Side-chain changes in a minibinder against yeast acyl-CoA-binding protein 2

The surface that this binder covers on acyl-CoA-binding protein 2 from Saccharomyces consists of a loop and the helices beside it, and mixes nonpolar side chains with charged ones. The binder is a helical protein of 91 residues. All structures and outcomes described here come from a structural model, so they are plausible predictions that no experiment has checked.

The target sequence is: MVSQLFEEKAKAVNELPTKPSTDELLELYGLYKQATVGDNDKEKPGIFNMKDRYKWEAWEDLKGKSQEDAEKEYIAYVDNLIAKYSS

The starting binder sequence is: SRFDERVARAVERMLRNARTGEQVIAAAKELLMNFMRMVNLELALSLLRSVLAAFREWGLDDTEEARNAKESLEFLIRLTEGRIREERAAQ

The binder meets the target with its second and fourth helices. At one end, binder residues Ile25, Lys29, Leu32, Met33, Glu65, Asn68 and Ala69 gather around the target's loop residues Ile47 and Phe48, while binder Ser72 hydrogen bonds to the backbone of target Phe48 and Met50. In the middle, binder Phe35, Met36, Phe75, Leu76 and Leu79 cover a patch formed by target Thr22, Met50, Lys51 and Tyr54. At the other end, binder Arg83 and Glu86 form salt bridges with target Asp23 and Lys84, respectively. Each variant adds one binder mutation to the best design so far and is compared with that design.

The mutation L32Y, in the binder's second helix, is predicted to weaken binding. Leu32 lies against target Ile47, Phe48 and Met50, whereas the tyrosine keeps Ile47 and Met50 but misses Phe48. Binder Lys29, Glu65 and Asn68 also lose touch with Phe48. A new hydrogen bond from binder Glu71 to target Asn49 and a contact between binder Phe75 and target Leu26 apparently cannot compensate for this looser hold on the loop. Leu32 stays.

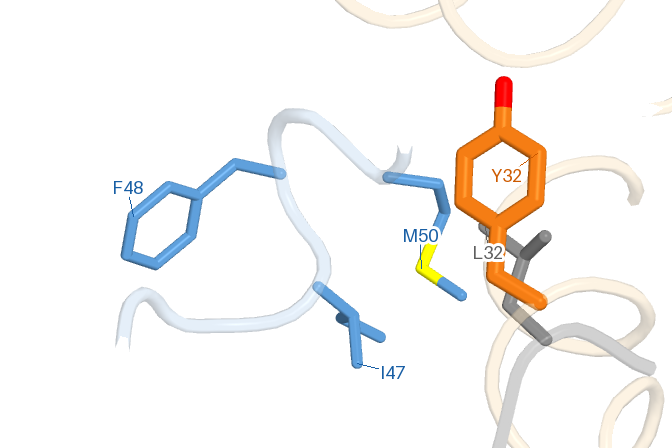
L32Y beside target Ile47, Phe48 and Met50, with the old side chain in gray, the new one in orange and target residues in blue. Each close-up shows one of several predicted models, with close polar atoms joined by dashes; the text follows the consensus of the predictions, so the two can differ.

With L79A, in the fourth helix, computed binding goes down sharply. Leu79 rests on target Thr22 and Tyr54, and with alanine in its place the model finds no reliable arrangement of the complex. A methyl group is probably too short to fill the space between those residues.

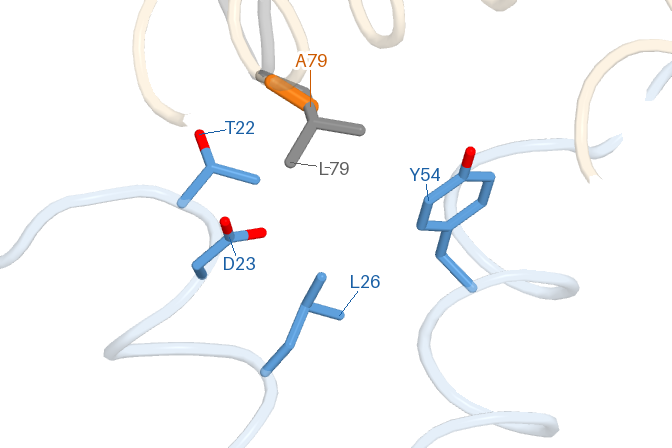
L79A with target Thr22, Asp23, Leu26 and Tyr54.

L76Y is predicted to destabilize the complex severely. Binder Leu76 sits against target Met50 and Tyr54, in the middle of the interface. The variant cannot be placed on the target with confidence, so its contacts are unknown, but a rigid, hydroxyl-bearing ring may not fit the space that leucine occupies.

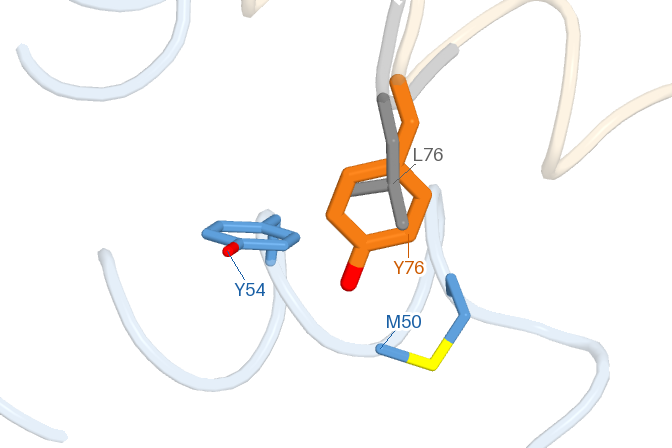
L76Y with target Met50 and Tyr54.

Predicted binding is improved by E65Q. Both glutamate and glutamine at this fourth-helix position touch target Phe48, but the amide carries no charge and may be easier to accommodate beside an aromatic ring. Elsewhere, binder Asn68 gains a hydrogen bond to target Asn49, and binder Arg78 comes near the similarly charged target Lys51. This variant becomes the best design so far, and Gln65 is carried forward.

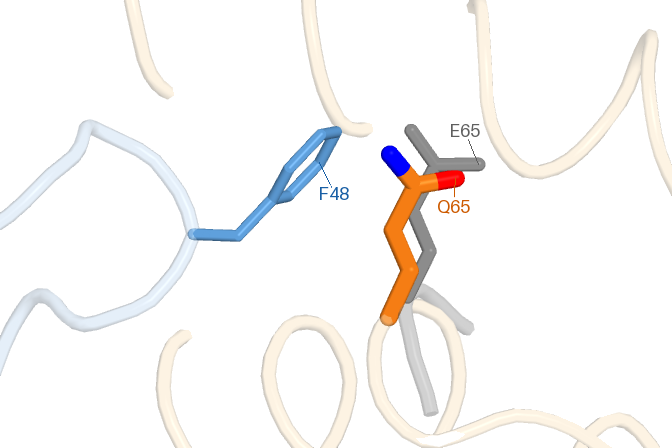
E65Q next to target Phe48.

R83V greatly reduces predicted binding. Binder Arg83 forms a salt bridge with target Asp23, while the short, neutral valine makes no lasting contact with the target. Farther away, binder Ile25 loses target Phe48, and binder Arg78 moves away from target Lys51. The charge pair may therefore help to position the whole binder, and the arginine is retained.

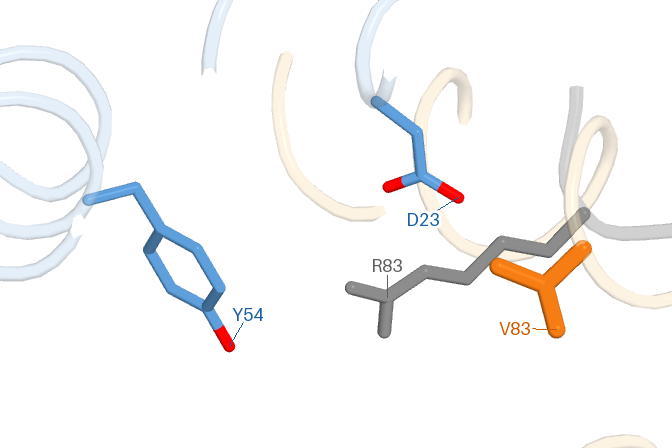
R83V with target Asp23 and Tyr54.

Computed binding also falls steeply with L79Q. The glutamine preserves leucine's contacts with target Thr22 and Tyr54 and adds a hydrogen bond to target Asp23, while binder Glu86 gains one to target Ser21. However, binder Leu32 loses target Met50, and the Arg78 side chain again leaves target Lys51. The new hydrogen bonds seem a poor exchange for a nonpolar side chain at position 79.

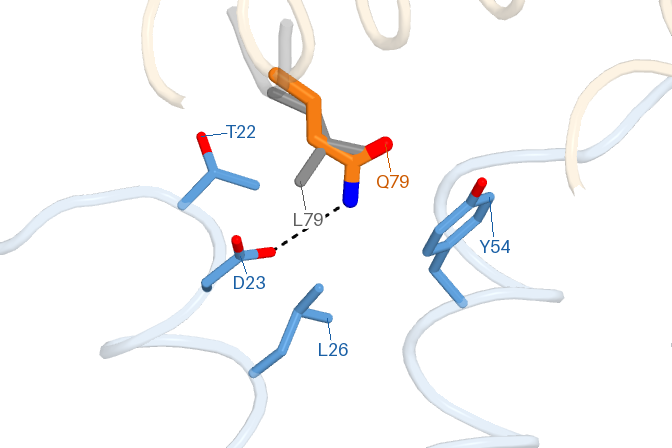
L79Q among target Thr22, Asp23, Leu26 and Tyr54.

A tyrosine at the same position, L79Y, is predicted to weaken binding greatly. It too keeps target Thr22 and Tyr54, and it both touches and hydrogen bonds to target Asp23. The salt bridge from binder Arg83 to that aspartate disappears, as do the contact of binder Leu32 with target Met50 and the approach of binder Arg78 to target Lys51. The larger ring plausibly displaces the arginine from Asp23, substituting a neutral partner for a charged one.

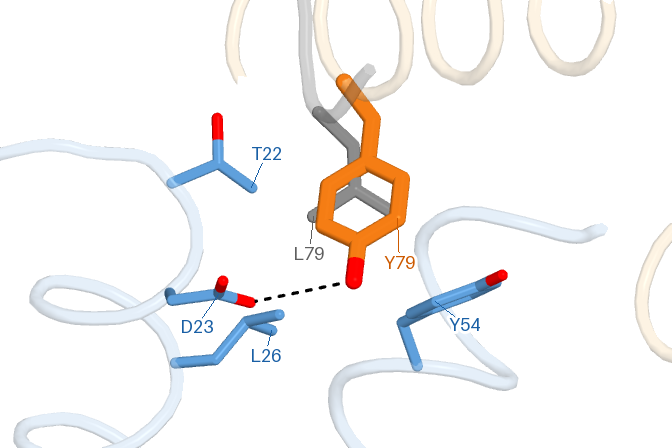
L79Y near target Thr22, Asp23, Leu26 and Tyr54.

R78Q leaves predicted binding essentially unchanged. Binder Arg78 lies close to target Lys51, and the glutamine removes this pairing of positive charges while only grazing target Thr22. Any repulsion is probably mild, as expected for flexible side chains that can turn toward water. The design keeps Arg78.

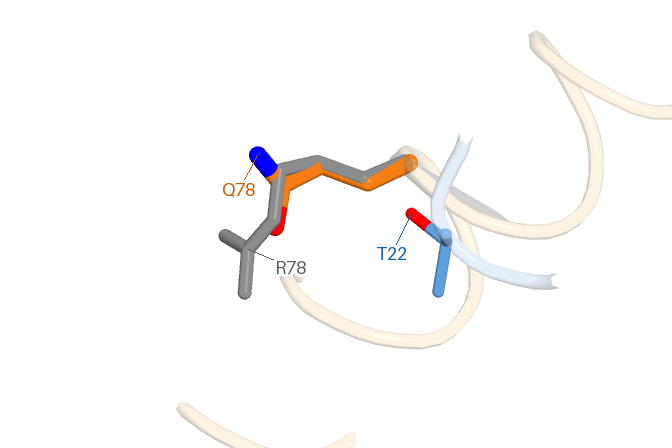
R78Q beside target Thr22.

F35A, in the second helix, is predicted to destabilize the complex markedly. In the best design so far, Phe35 only brushes target Tyr54, and alanine has no persistent contact at all. Binder Ile25 also loses target Phe48, and binder Arg78 draws away from target Lys51. So slight a direct contact hardly explains the result; the ring may instead support the binder's own helix packing.

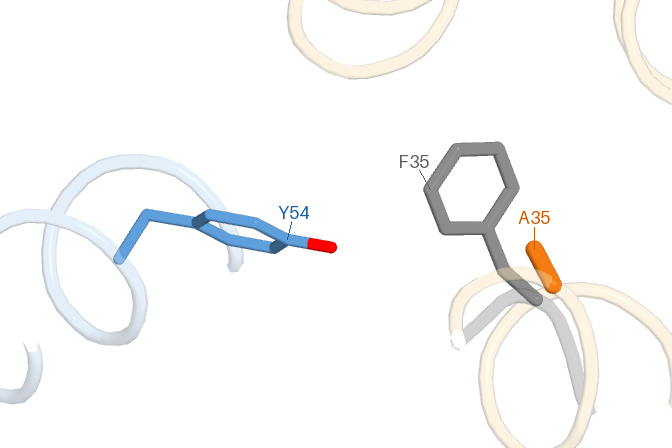
F35A with target Tyr54.

For L79S, computed binding goes down by a large margin. Leucine's packing against target Thr22 and Tyr54 gives way to a complex with no dependable predicted structure, as happens with alanine. Taken together, the smaller, more polar and bulkier replacements suggest that this position needs both the size and the nonpolar character of leucine.

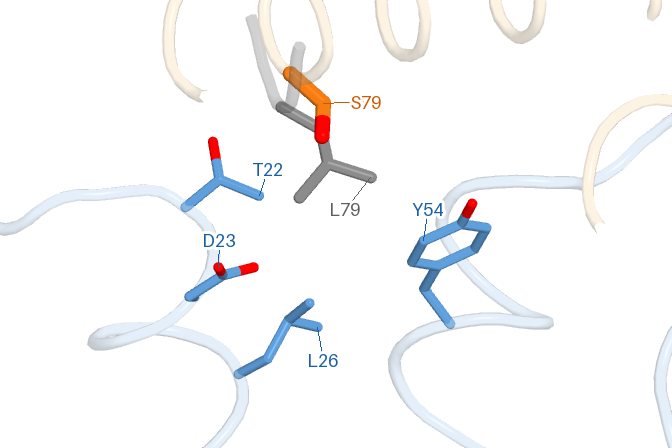
L79S with target Thr22, Asp23, Leu26 and Tyr54.

L32F is predicted to strengthen binding. In the Gln65 design, binder Leu32 touches target Phe48 and Met50; phenylalanine keeps both and reaches Ile47 as well. Binder Phe35 also settles more firmly on target Tyr54. A larger hydrophobic face appears to suit this nonpolar stretch of the target. The contrast with tyrosine suggests that the hydroxyl, rather than the ring, is the difficulty in L32Y, although that variant also lacks Gln65. The design with Phe32 and Gln65 is now the best so far.

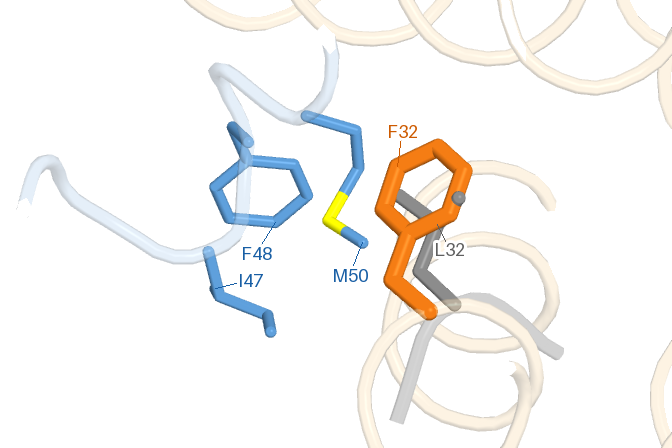
L32F against target Ile47, Phe48 and Met50.

Predicted binding is much reduced by F75M. In the fourth helix, Phe75 spans target Thr22, Leu26, Met50, Lys51 and Tyr54. Methionine retains Met50, Lys51 and Tyr54 but gives up Thr22 and Leu26. Binder Arg83 also packs less closely on target Asp23, and binder Glu86 moves away from target Glu24. A slender, flexible chain seems unable to bridge the patch as the flat ring does.

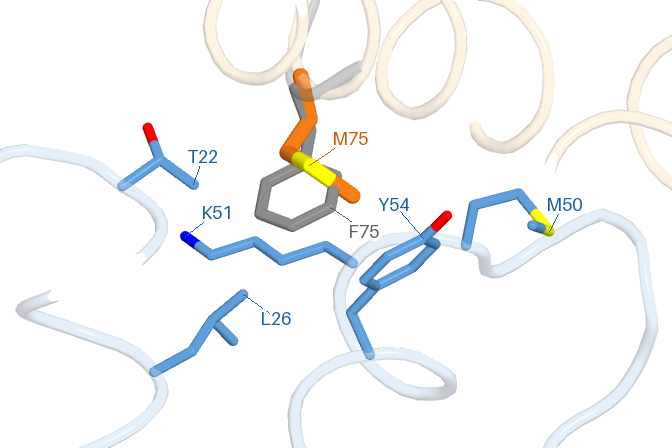
F75M with target Thr22, Leu26, Met50, Lys51 and Tyr54.

F75I likewise brings a large drop in computed binding. Of the target residues that phenylalanine covers, the shorter, branched isoleucine reaches only Lys51. Since methionine and isoleucine are both hydrophobic, the position probably depends on the breadth and shape of the aromatic ring, and Phe75 stays.

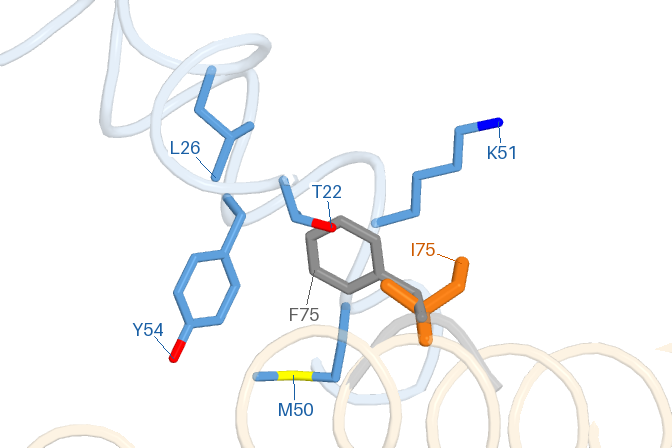
F75I with target Thr22, Leu26, Met50, Lys51 and Tyr54.

The charge reversal E74K makes little difference to predicted binding. Although position 74 adjoins Phe75 in the binder's fourth helix, neither glutamate nor lysine holds a contact with the target. Neighboring residues in a helix point in different directions, which likely explains the tolerance. The mutation is not kept.

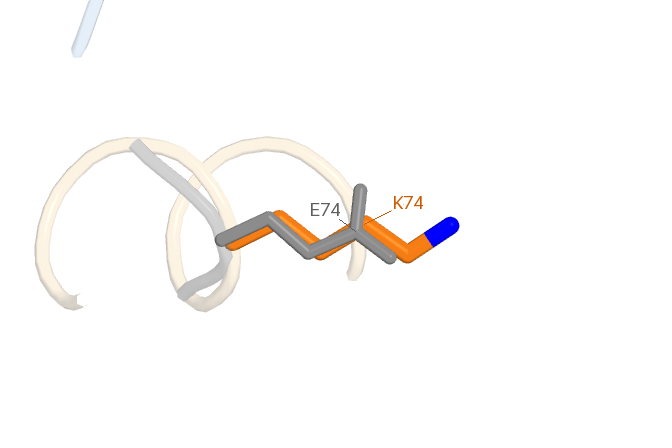
E74K, with no target residue near enough to be drawn.

With E86S, computed binding stays about level. Binder Glu86 forms a salt bridge with target Lys84 but also sits near the negatively charged target Glu24, and serine engages neither. The lost attraction and the relieved repulsion may cancel, or both may be weak at this edge of the interface. Glu86 remains in the design.

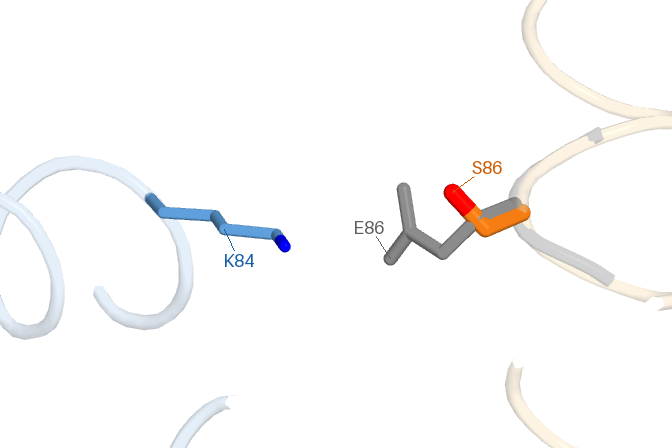
E86S near target Lys84.

K29N, in the second helix, is predicted to weaken binding substantially. Asparagine still touches target Ile47 and Phe48, as lysine does, yet binder Ile25, Phe32 and Gln65 all lose their contacts with Phe48. The long hydrocarbon stem of lysine may hold the loop where these neighbors can reach it, a role that a short polar side chain would fill poorly. Lys29 is retained.

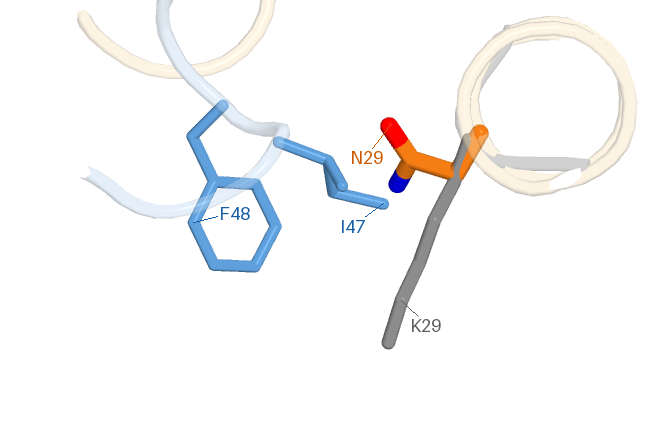
K29N beside target Ile47 and Phe48.

Predicted binding is about the same after Q65M. Methionine lies on target Phe48 just as glutamine does, although binder Asn68 loses its contact with that ring. Two neutral side chains thus perform alike, which supports the inference that the earlier gain comes from removing the glutamate's charge. Gln65 stays.

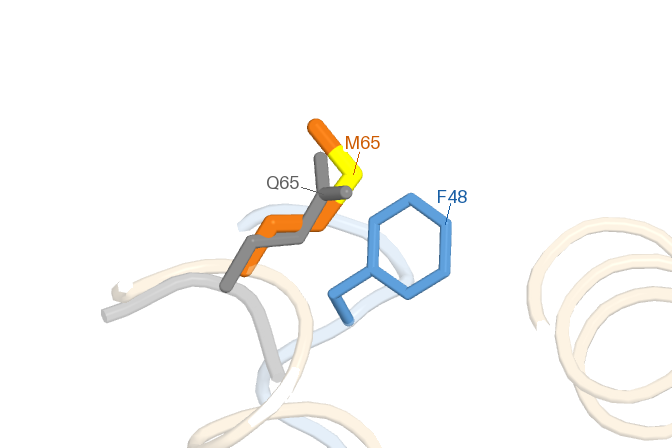
Q65M next to target Phe48.

N68V has no appreciable effect on computed binding and is not adopted. Binder Asn68, in the fourth helix, touches target Phe48 and Asn49 and hydrogen bonds to the latter. Valine keeps only the packing against Asn49. The hydrogen bond therefore seems to contribute little, perhaps because water can satisfy the same groups.

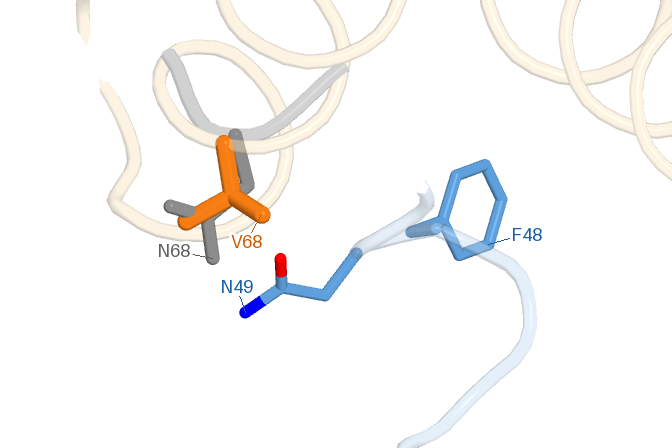
N68V with target Phe48 and Asn49.

N68D also leaves predicted binding virtually unchanged, and Asn68 remains. Aspartate keeps the contact with target Phe48 but loses both the packing and the hydrogen bond with target Asn49. That bond first appears with E65Q, but its dispensability here makes it an unlikely source of that mutation's benefit. The contacts do not explain why a negative charge near Phe48 is tolerated at position 68 when position 65 does better without one.

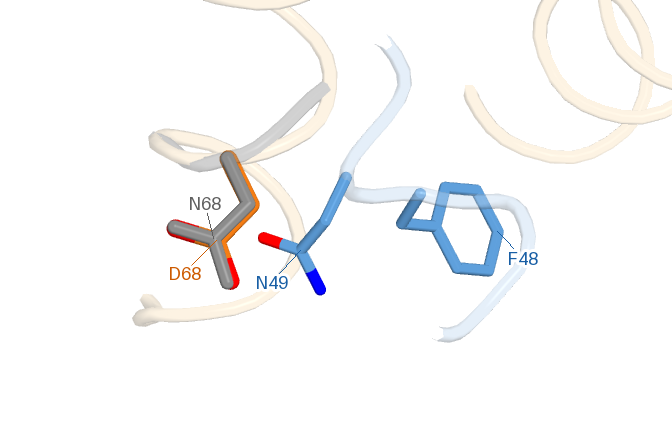
N68D with target Phe48 and Asn49.

The best design overall carries E65Q and L32F. Its predicted binding is much stronger than that of the starting design, and its interface is modelled with confidence.

The final binder sequence is: SRFDERVARAVERMLRNARTGEQVIAAAKELFMNFMRMVNLELALSLLRSVLAAFREWGLDDTEQARNAKESLEFLIRLTEGRIREERAAQ

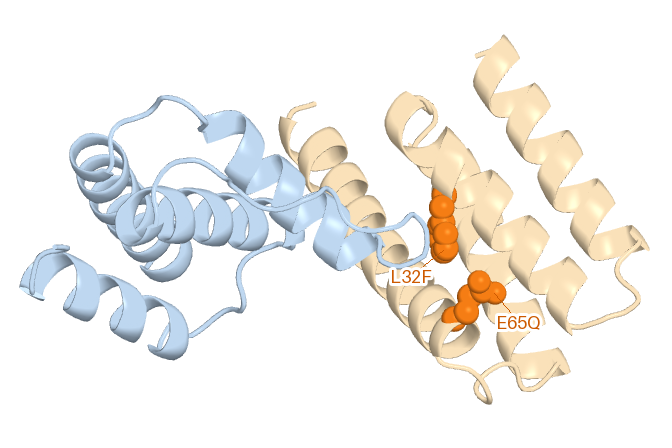
The whole final complex, with the target in pale blue, the binder in pale orange and the changed side chains, Phe32 and Gln65, as orange spheres.

The predictions favor a binder that encloses the target's Ile47 and Phe48 loop and covers the adjacent patch around Met50 and Tyr54 with closely fitting nonpolar side chains. At the loop, this means phenylalanine at binder position 32, a long side chain such as lysine at 29, and a neutral one such as glutamine or methionine at 65. Over the patch, the model prefers phenylalanine at 75 and leucine at 76 and 79, with Phe35 in support and Arg83 paired with target Asp23. Positions 68, 74, 78 and 86 tolerate the substitutions tried, while the backbone hydrogen bonds of Ser72 persist but are untested by mutation. The changes to avoid, by these predictions, are tyrosine at 32, 76 or 79, smaller side chains at 29, 35, 75 or 79, loss of the arginine at 83, and extra hydrogen bonds gained at the expense of nonpolar packing.